A binder for this site on an IPT/TIG domain-containing protein from Gemmatimonadota faced a mixed chemical problem. The target's strands offered small hydrophobic side chains hemmed in by charged ones, and a neighboring loop set acidic groups beside a leucine. The binder, a nanobody, had to cover greasy surface while accommodating the charges around it.

Target sequence: MRRLGVLLLIGVLGACSDEGPVAGAGTLTATLTSPAGAEGAAVLTLFGDGLGAITAVGETEVHARTGDSSTRVVLVHPTGGSLSFAVAVADTTSPPTWVLEDVAGPDDVLRGDLSGYGVEFAR

Starting nanobody: QVQLVESGGGLVQAEGSLRLSCLVSGDDFRVFFMGWYRQAPGKQREFVARIFRFGFTTYADSVRGRFTISKDNSKKTLYLQMGSLQPEDTAVYYCRLSREESYWGQGTQVTVSS

The two are predicted to dock like this:
């Protein structure tokens, strides 16, 4: 809306500096952290109240199935790369907890040891 | 140690159906990522379908809606139900099981005549 832009012109620099986490509903980007860097697929389970839509980010193909108390997610990268997805949450300051069930490399072979793996959430 | 035997290939007319089977012997069948790949003459082997933990399935765009991957843990068998077959589906089809290593079957020929 042009009238919103006019109202903010006097304080534009102040409005543009508000980039921190915001309490309340929103979307977080989840990214698999991998010691190997690039992966081909992952399976994970998310836990949290008010989990909503799970959508693709970048080249990652995403499939999700929401249960009563958890959401299961499959991520696939067509050529190998970073595995990411977006998840709607009730409170962006309280990201989901997770269990990483499987990771496969770009060659589609399961990683035997997941101890160095994790999931990072960002606004 | 892990052995894979594909079956169910053959000659079929376009718009026909086939069901491929992959019998697995050896270790615990349930822990493998499992999939089907295919290779047409003169082409690279390509992904067809994959089944994940918890029963999620993914498909190549070219077969989505026509092919269905499934498994039967009690029979240690991976399946590919192929419907609405087209001449472009003609290839050798391979099952693949992967864990820390990857295992391939010998392949089964599928030929779709027009």
């Amino acid at each position: 809306m042009r009238r919103l832009g006019v109202l903010l012109l006097i304080g534009v620099l102040g409005a543009c500096s508000d980039e921190g986490p915001v309490a309340g509903a929103g979307t977080l980007t989840a990214t698999l952290t991998s010691p190997a860097g690039a992966e081909g697929a992952a399976v994970l389970t998310l836990f949290g109240d008010g989990l909503g839509a799970i959508t693709a980010v970048g080249e990652t193909e995403v499939h999700a199935r929401t249960g009563d108390s958890s959401t299961r997610v499959v991520l696939v990268h067509p050529t190998g790369g970073s595995l990411s997805f977006a998840v709607a949450v009730a409170d962006t300051t309280s990201p989901p907890t997770w269990v990483l069930e499987d990771v496969a490399g770009p060659d589609d072979v399961l990683r035997g040891d997941l101890s160095g793996y994790g999931v990072e959430f960002a606004r | 140690q892990v052995q894979l035997v594909e079956s169910g290939g053959g000659l079929v007319q376009a718009e026909g159906s086939l069901r491929l089977s992959c019998l697995v012997s050896g270790d615990d069948f349930r822990v493998f990522f499992m999939g089907w790949y295919r290779q047409a003459p003169g082409k690279q082997r390509e992904f067809v379908a994959r089944i994940f933990r918890f029963g999620f399935t993914t498909y190549a765009d070219s077969v989505r809606g026509r092919f269905t991957i499934s498994k039967d843990n009690s029979k240690k068998t991976l399946y590919l139900q192929m419907g609405s077959l087209q001449p472009e589906d003609t290839a050798v089809y391979y099952c693949r099981l992967s864990r820390e290593e990857s295992y391939w079957g010998q392949g089964t020929q599928v030929t779709v005549s027009s």

All structures here were computed, and every verdict on binding came from a prediction about the interface rather than a measurement. Residues are numbered sequentially along each chain, not by an antibody scheme. Each round applied several changes to the template, the best design up to that point.

At the start, the binder's CDR2 laid Phe52, Phe54 and Phe56 across the target's strands, while its CDR3 ran along the target loop from Asp107 to Gly112.

## Round 1

The predicted affinity of F56S+S98H+R99V came out far behind the template's. No reliable pose emerged, so only the old contacts offered clues. Binder Phe56 had covered target His63, Ala64, Arg65, Arg72 and Val74, a surface too broad for serine, and binder Ser98 had hydrogen-bonded to the target's Asp108 backbone.

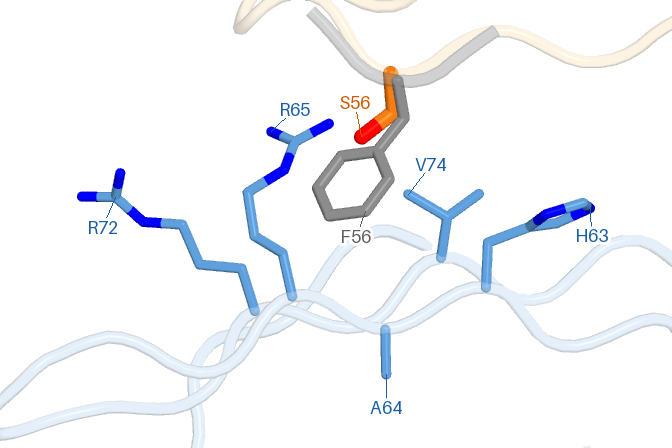
F56S overlaid on the template's pose near target His63, Arg65 and Val74, with the old side chain gray, the new one orange and target residues blue. Each close-up shows one of several predicted models, with close polar atoms joined by dashes; the text goes by what most predictions agree on, which may be fewer bonds.

## Round 2

With F52W+S98G+R99S+E101F, predicted binding suffered badly. The binder's Trp52, though larger than phenylalanine, lost target Val43, and its Gly98 gave up the bond to target Asp108. Binder Ser99 kept the backbone-to-backbone hydrogen bond with target Leu110, which needs no particular side chain.

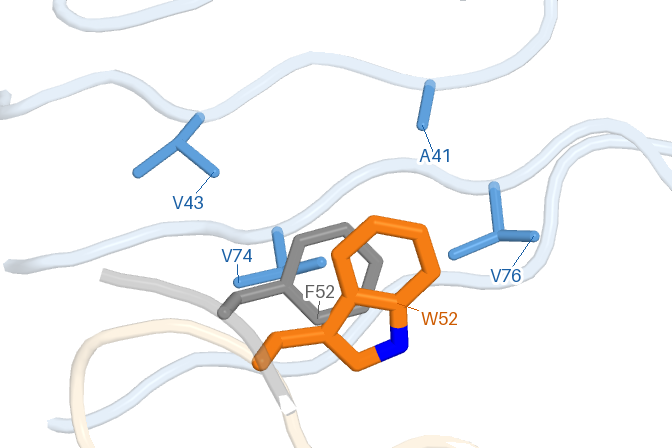
F52W with target Ala41, Val43, Val74 and Val76.

## Round 3

Binding after F56G+R99S+E100D was predicted to be greatly reduced. With no side chain, binder Gly56 only grazed target Arg65, vacating the surface the ring had covered. The binder's shorter Asp100 lost target Gly112, and its Tyr37 and Arg50 let go of target Asp108.

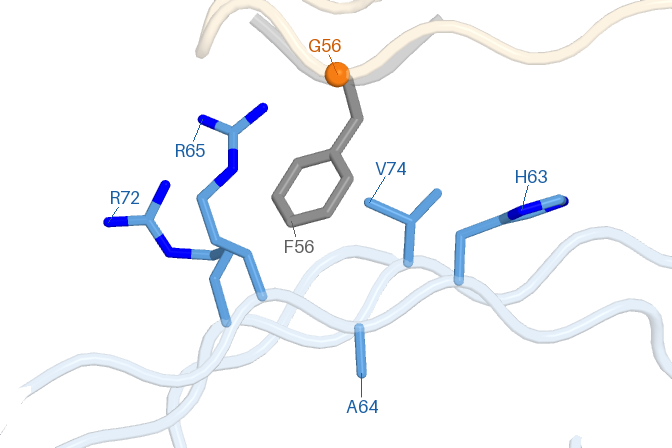
F56G with target His63, Ala64, Arg65, Arg72 and Val74.

## Round 4

F33Y+F54W+T58S+R99S was a strongly affinity-reducing combination in the model. Binder Tyr33 traded target Ala104 and Leu110 for a hydrogen bond to Asp108, and binder Trp54 lost target Glu101. The binder's Ser58 left target His63 to bond with Glu61. New hydrogen bonds evidently did not guarantee a gain.

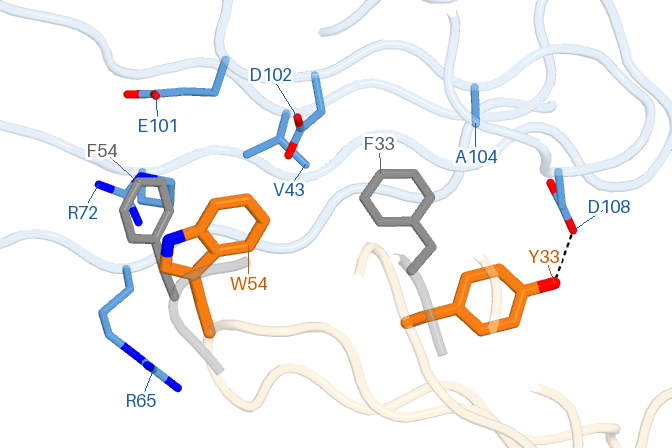
F54W and F33Y with target Val43, Arg72, Glu101 and Asp108.

## Round 5

Following F54Y+R99S+E100Y+S102A, the binder was predicted to bind more strongly, and this variant became the template. Its Tyr54 kept phenylalanine's contacts with target Val43, Arg65, Arg72 and Glu101. Binder Tyr100 added target Leu110, and binder Ala102 settled against target Asp108. The binder's Arg30 also engaged target Leu110 and the Glu101 backbone, although its Tyr37 and Arg50 released Asp108.

Replacing a glutamate with a ring beside a leucine plausibly helped, but no single change could be credited. R99S, for instance, had already appeared in losing combinations.

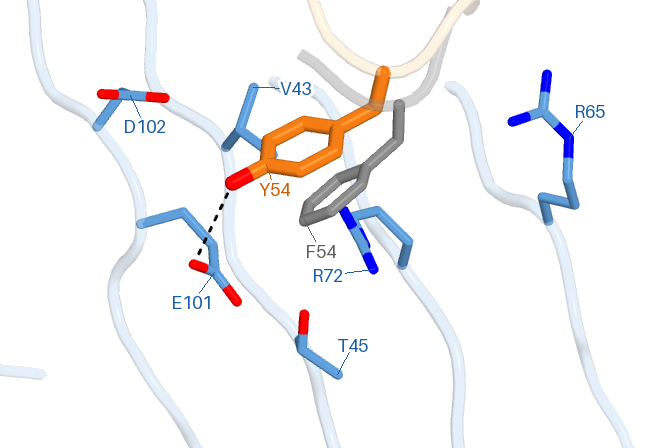
F54Y with target Val43, Arg65, Arg72 and Glu101.

## Round 6

The computed affinity of F32L+M34I+T57L came out ahead, and all three changes were carried forward. Binder Phe32 had touched target Ala41, Ala42, Val43, Asp102, Ala104 and Leu110, whereas Leu32 kept only Asp102 and Leu110. Binder positions 34 and 57 had no persistent target contact before or after. The contacts did not explain this gain.

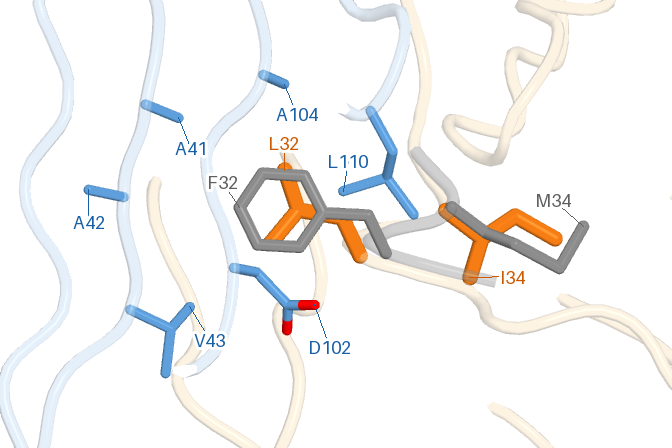
F32L and M34I with target Ala41, Val43, Asp102 and Leu110.

## Round 7

With F33M+Y54P+F56Y, modelled binding deteriorated sharply. Binder Met33 still met target Asp108, but binder Pro54 lost the backbone hydrogen bond to target Arg65 and the ring's packing around Val43. The binder's Tyr56 bonded to target Glu61 while leaving Ala64, Arg65 and Arg72. Binder Arg53 also ended up near target Arg72, a probably repulsive pairing.

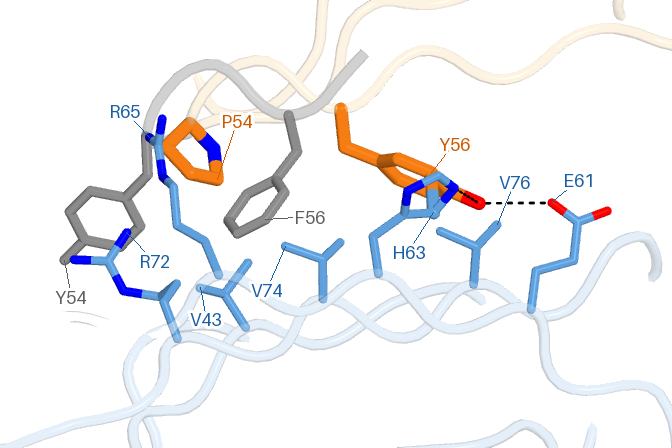
F56Y and Y54P with target Val43, Glu61, His63, Arg65 and Arg72.

## Round 8

Predicted binding improved after D28V+F52L+T58S, which made the next template. Binder Leu52 kept target Val74 and Val76 and added His63, while binder Ser58 exchanged His63 for a hydrogen bond to target Glu61. Binder Val28 made no lasting contact.

The binder's Arg53 gained target Val43, and its Tyr54 shifted from target Glu101 toward Val74. A smaller residue at 52 may have let CDR2 sit more snugly on the valines, though the changes were not tested separately.

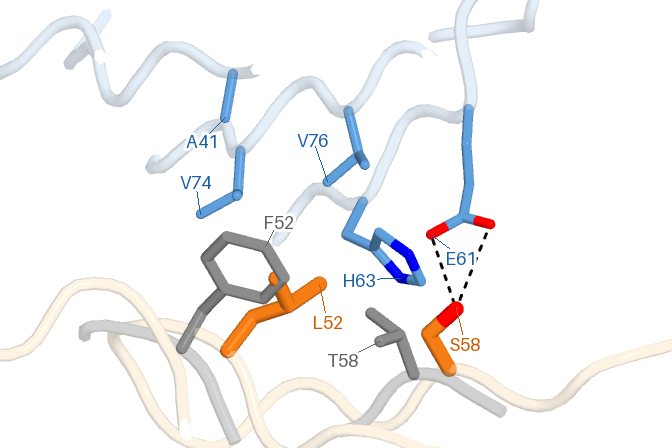
F52L and T58S with target Glu61, His63, Val74 and Val76.

## Round 9

R53L+Y54I+F56L+S58G was computed to cut affinity heavily. The binder's Leu53 could not keep the salt bridge to target Asp102, nor its Gly58 the bond to target Glu61. Binder Ile54 lost target Val43 and Arg72, and binder Leu56 retained only target His63. Hydrophobicity alone seemed a poor substitute for flat rings, which can lie along arginine side chains.

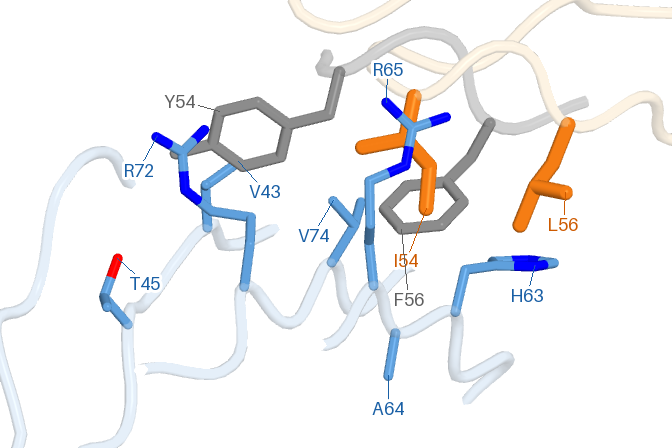
Y54I and F56L with target Val43, His63, Arg65, Arg72 and Val74.

## Round 10

Following F33Y+L52S+S99I+Y100H, the binder was expected to bind far more weakly. The model could not place it with confidence. Binder Leu52 had covered the target's valines and binder Tyr100 its Leu110, so smaller, more polar residues at both positions may have weakened both halves of the interface.

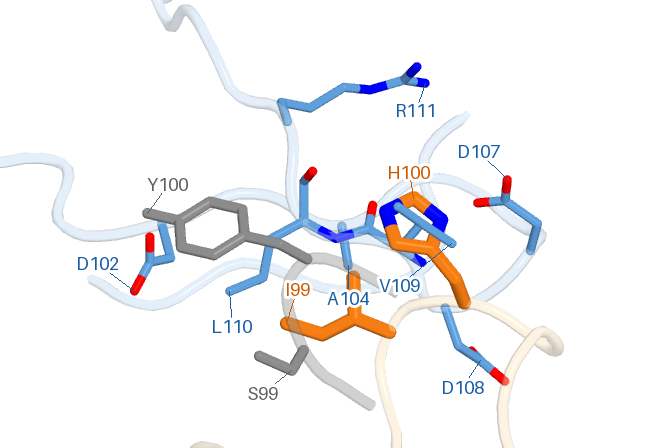
Y100H and S99I overlaid on the template's pose near target Asp108, Val109 and Leu110.

## Round 11

The predicted affinity of R30S+L52I+Y54Q fell far behind the template's. Binder Ser30 lost arginine's salt bridge to target Asp102 and its bond to the target's Glu101 backbone. Binder Ile52, branched closer to the backbone than leucine, missed target Val76. The binder's Gln54 hydrogen-bonded to target Arg72 but abandoned Val43 and Val74.

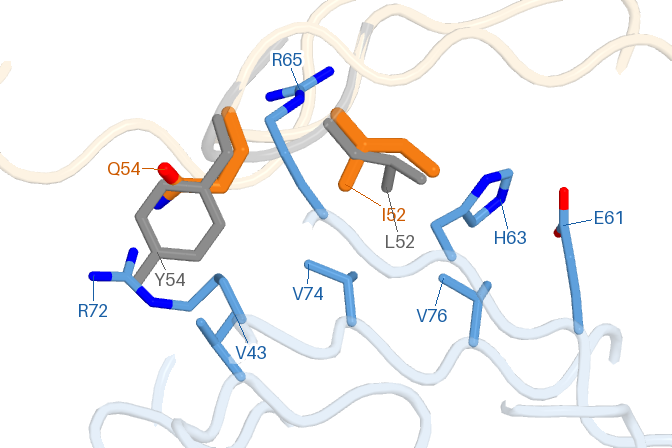
Y54Q and L52I with target Val43, Arg72, Val74 and Val76.

## Round 12

With L32V+L52G+R96N+S98E, predicted binding suffered severely, and no dependable pose was found. Binder Arg96 had formed a salt bridge with target Asp108. Removing that positive charge while adding a glutamate at nearby position 98 probably suited the acidic loop poorly, and binder Gly52 offered the target's valines no side chain.

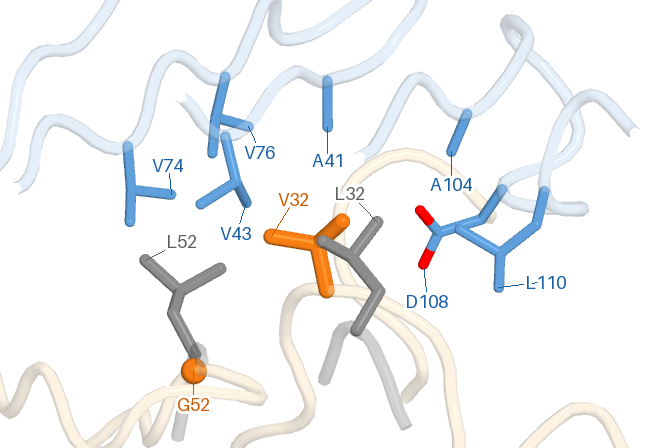
L32V and L52G with target Val74, Val76 and Leu110.

## Round 13

Binding after R50Y+L52I+S58N+Y100I was modelled as much reduced. The pose was too uncertain to read. Binder Arg50 had only brushed target Val76, but the other changes replaced the binder's partners for target Val74, Glu61 and Leu110, so the cause remained open.

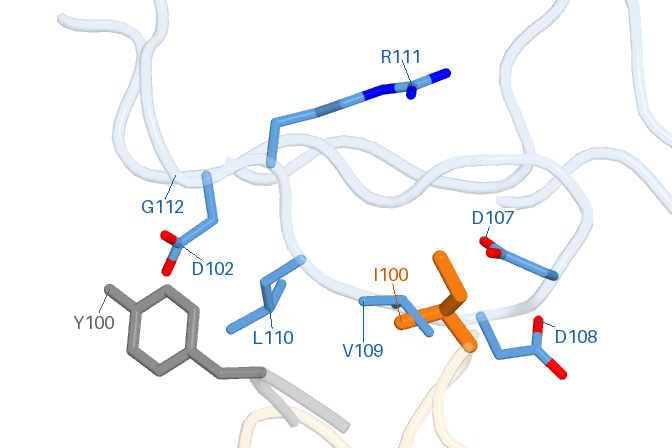
Y100I overlaid on the template's pose near target Leu110, Arg111 and Gly112.

## Round 14

F33Y+L52F+Y54W+E101T was a strongly affinity-reducing set by prediction. Binder Phe52 reached target Ala41 but lost His63, binder Trp54 lost target Val74, and binder Arg53 left target Val43. The binder's Tyr33 bonded to target Asp108, while its Thr101 had no stable partner. The bulkier CDR2 residues may have undone the fit gained in round 8.

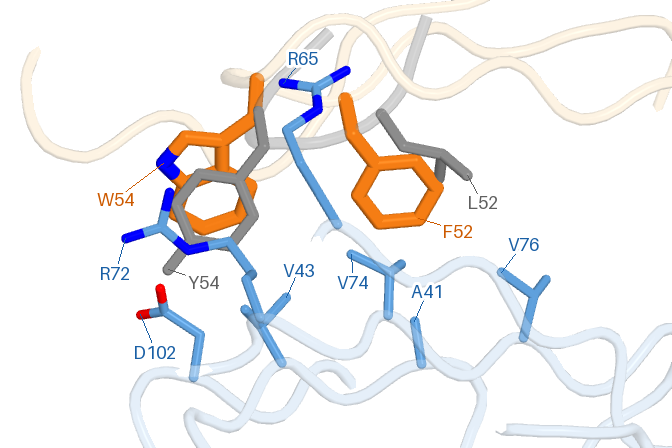
Y54W and L52F with target Ala41, Val43, Arg72, Val74 and Val76.

## Round 15

Following F33Y+G55D+E101R, the binder was predicted to bind about as strongly as before, and the template stayed. Binder Tyr33 again hydrogen-bonded to target Asp108, perhaps offsetting the loss of binder Arg96's salt bridge there. The binder's Asp55 and Arg101 only skimmed target Arg65 and Val109, respectively. This suggested that F33Y was not the main fault in earlier rounds.

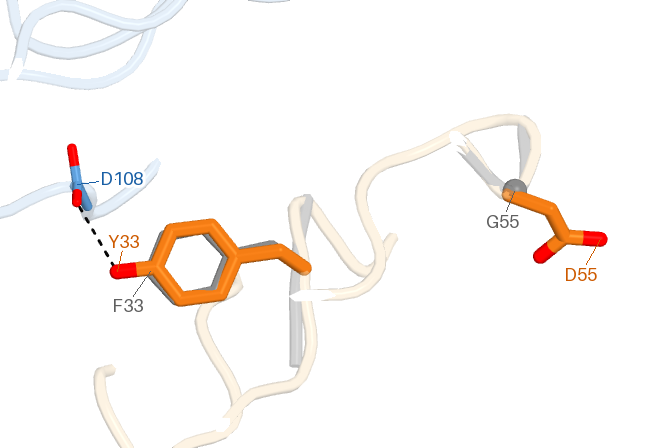
F33Y and G55D with target Asp108.

## Round 16

The modelled affinity of Y54N+S99M+Y100I came out far behind. No trustworthy pose resulted. The binder had lost both the ring that covered target Val43, Arg72 and Val74 and the ring that met target Leu110, and either loss could have mattered.

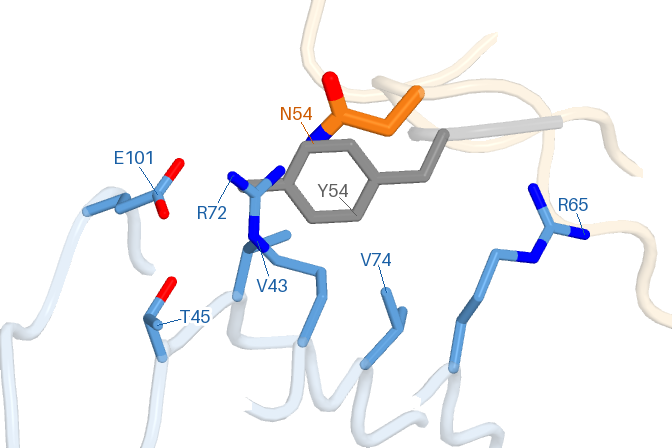
Y54N with target Val43, Arg65, Arg72 and Val74.

## Round 17

With L32E+S58R+Y100W+A102S, computed binding worsened greatly, again without a credible pose. Binder Glu32 put a charge where leucine had met target Leu110, close to acidic target residues. Binder Arg58 might in principle have paired with target Glu61, but it needed much more room than serine.

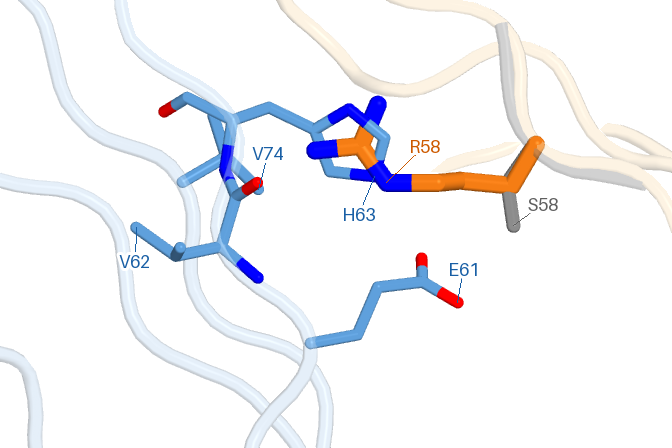
S58R overlaid on the template's pose near target Glu61, His63 and Val74.

## Round 18

Binding after R30D+R53S+S99I was predicted to drop steeply. The binder lost both of its salt bridges to target Asp102, and its Asp30 kept no regular contact. Binder Ser53 still touched target Val43, and binder Ile99 preserved the backbone bond to target Leu110, which pointed to the lost positive charges as the likelier cause.

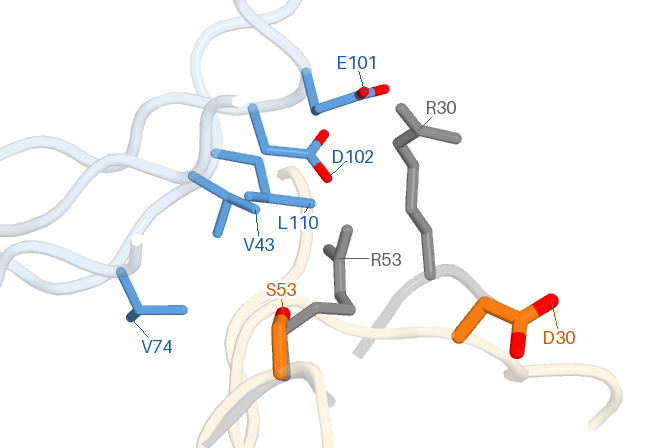
R53S and R30D with target Val43, Glu101, Asp102 and Leu110.

## Round 19

L52S+S58V+S98A+Y100F lowered predicted affinity by a wide margin. Binder Ser52 lost hold of the target, while binder Val58 and Ala98 gave up hydrogen bonds to target Glu61 and Asp108. The binder's Tyr54 also lost its backbone bond to target Arg65. Binder Phe100 spread over target Leu110, Arg111 and Gly112, apparently without compensating.

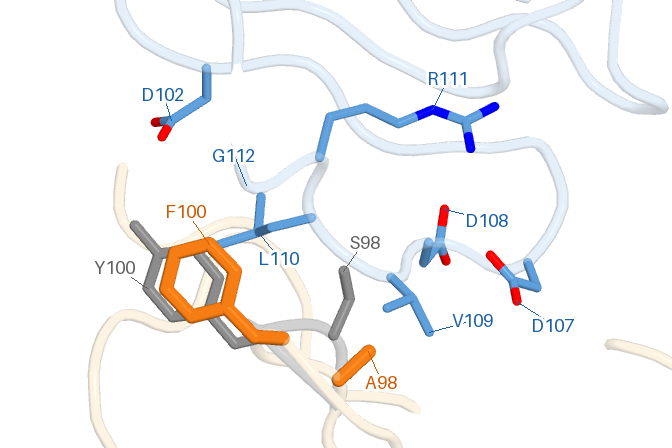
Y100F and S98A with target Asp108, Leu110, Arg111 and Gly112.

## What the predictions favored

The best design was the round 8 template, which carried D28V+F32L+M34I+F52L+F54Y+T57L+T58S+R99S+E100Y+S102A. It was predicted to bind far better than the starting nanobody, with a confidently modelled interface.

Final nanobody: QVQLVESGGGLVQAEGSLRLSCLVSGDVFRVLFIGWYRQAPGKQREFVARILRYGFLSYADSVRGRFTISKDNSKKTLYLQMGSLQPEDTAVYYCRLSSYEAYWGQGTQVTVSS

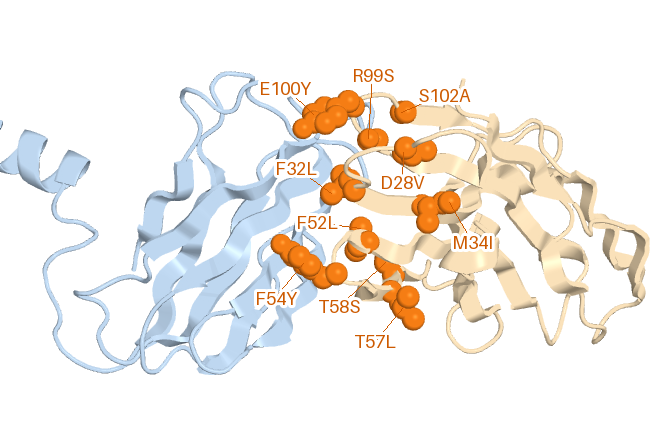
The whole final complex, with the target pale blue, the binder pale orange and side chains that differ from the start as orange spheres.

Because changes always came in groups, these preferences were inferences. Against the target's strands, the predictions favored binder Leu52 on His63, Val74 and Val76, Tyr54 on Val43, Arg72 and Val74, and Phe56 across His63 to Arg65. A small hydroxyl side chain at binder position 58 suited target Glu61.

The target's acids were best served by arginines, with binder Arg30 and Arg53 facing Asp102 and binder Arg96 facing Asp108, although that last salt bridge was once lost without predicted cost. Binder Ser98 bonded to the target's Asp108 backbone, with binder Phe33 and Ala102 resting against the same residue. Target Leu110 took hydrophobic cover from binder Leu32 and Tyr100, plus a backbone bond from binder position 99, where serine sufficed.

The combinations to avoid, by these predictions, were those that replaced binder Phe56, put tryptophan or a nonaromatic residue at 54, shrank 52 to serine or glycine, removed the arginines facing target Asp102, or replaced Ser98 or Tyr100. Extra bulk or a new hydrogen bond gave no predicted advantage in the variants that also gave up this cover and charge pairing.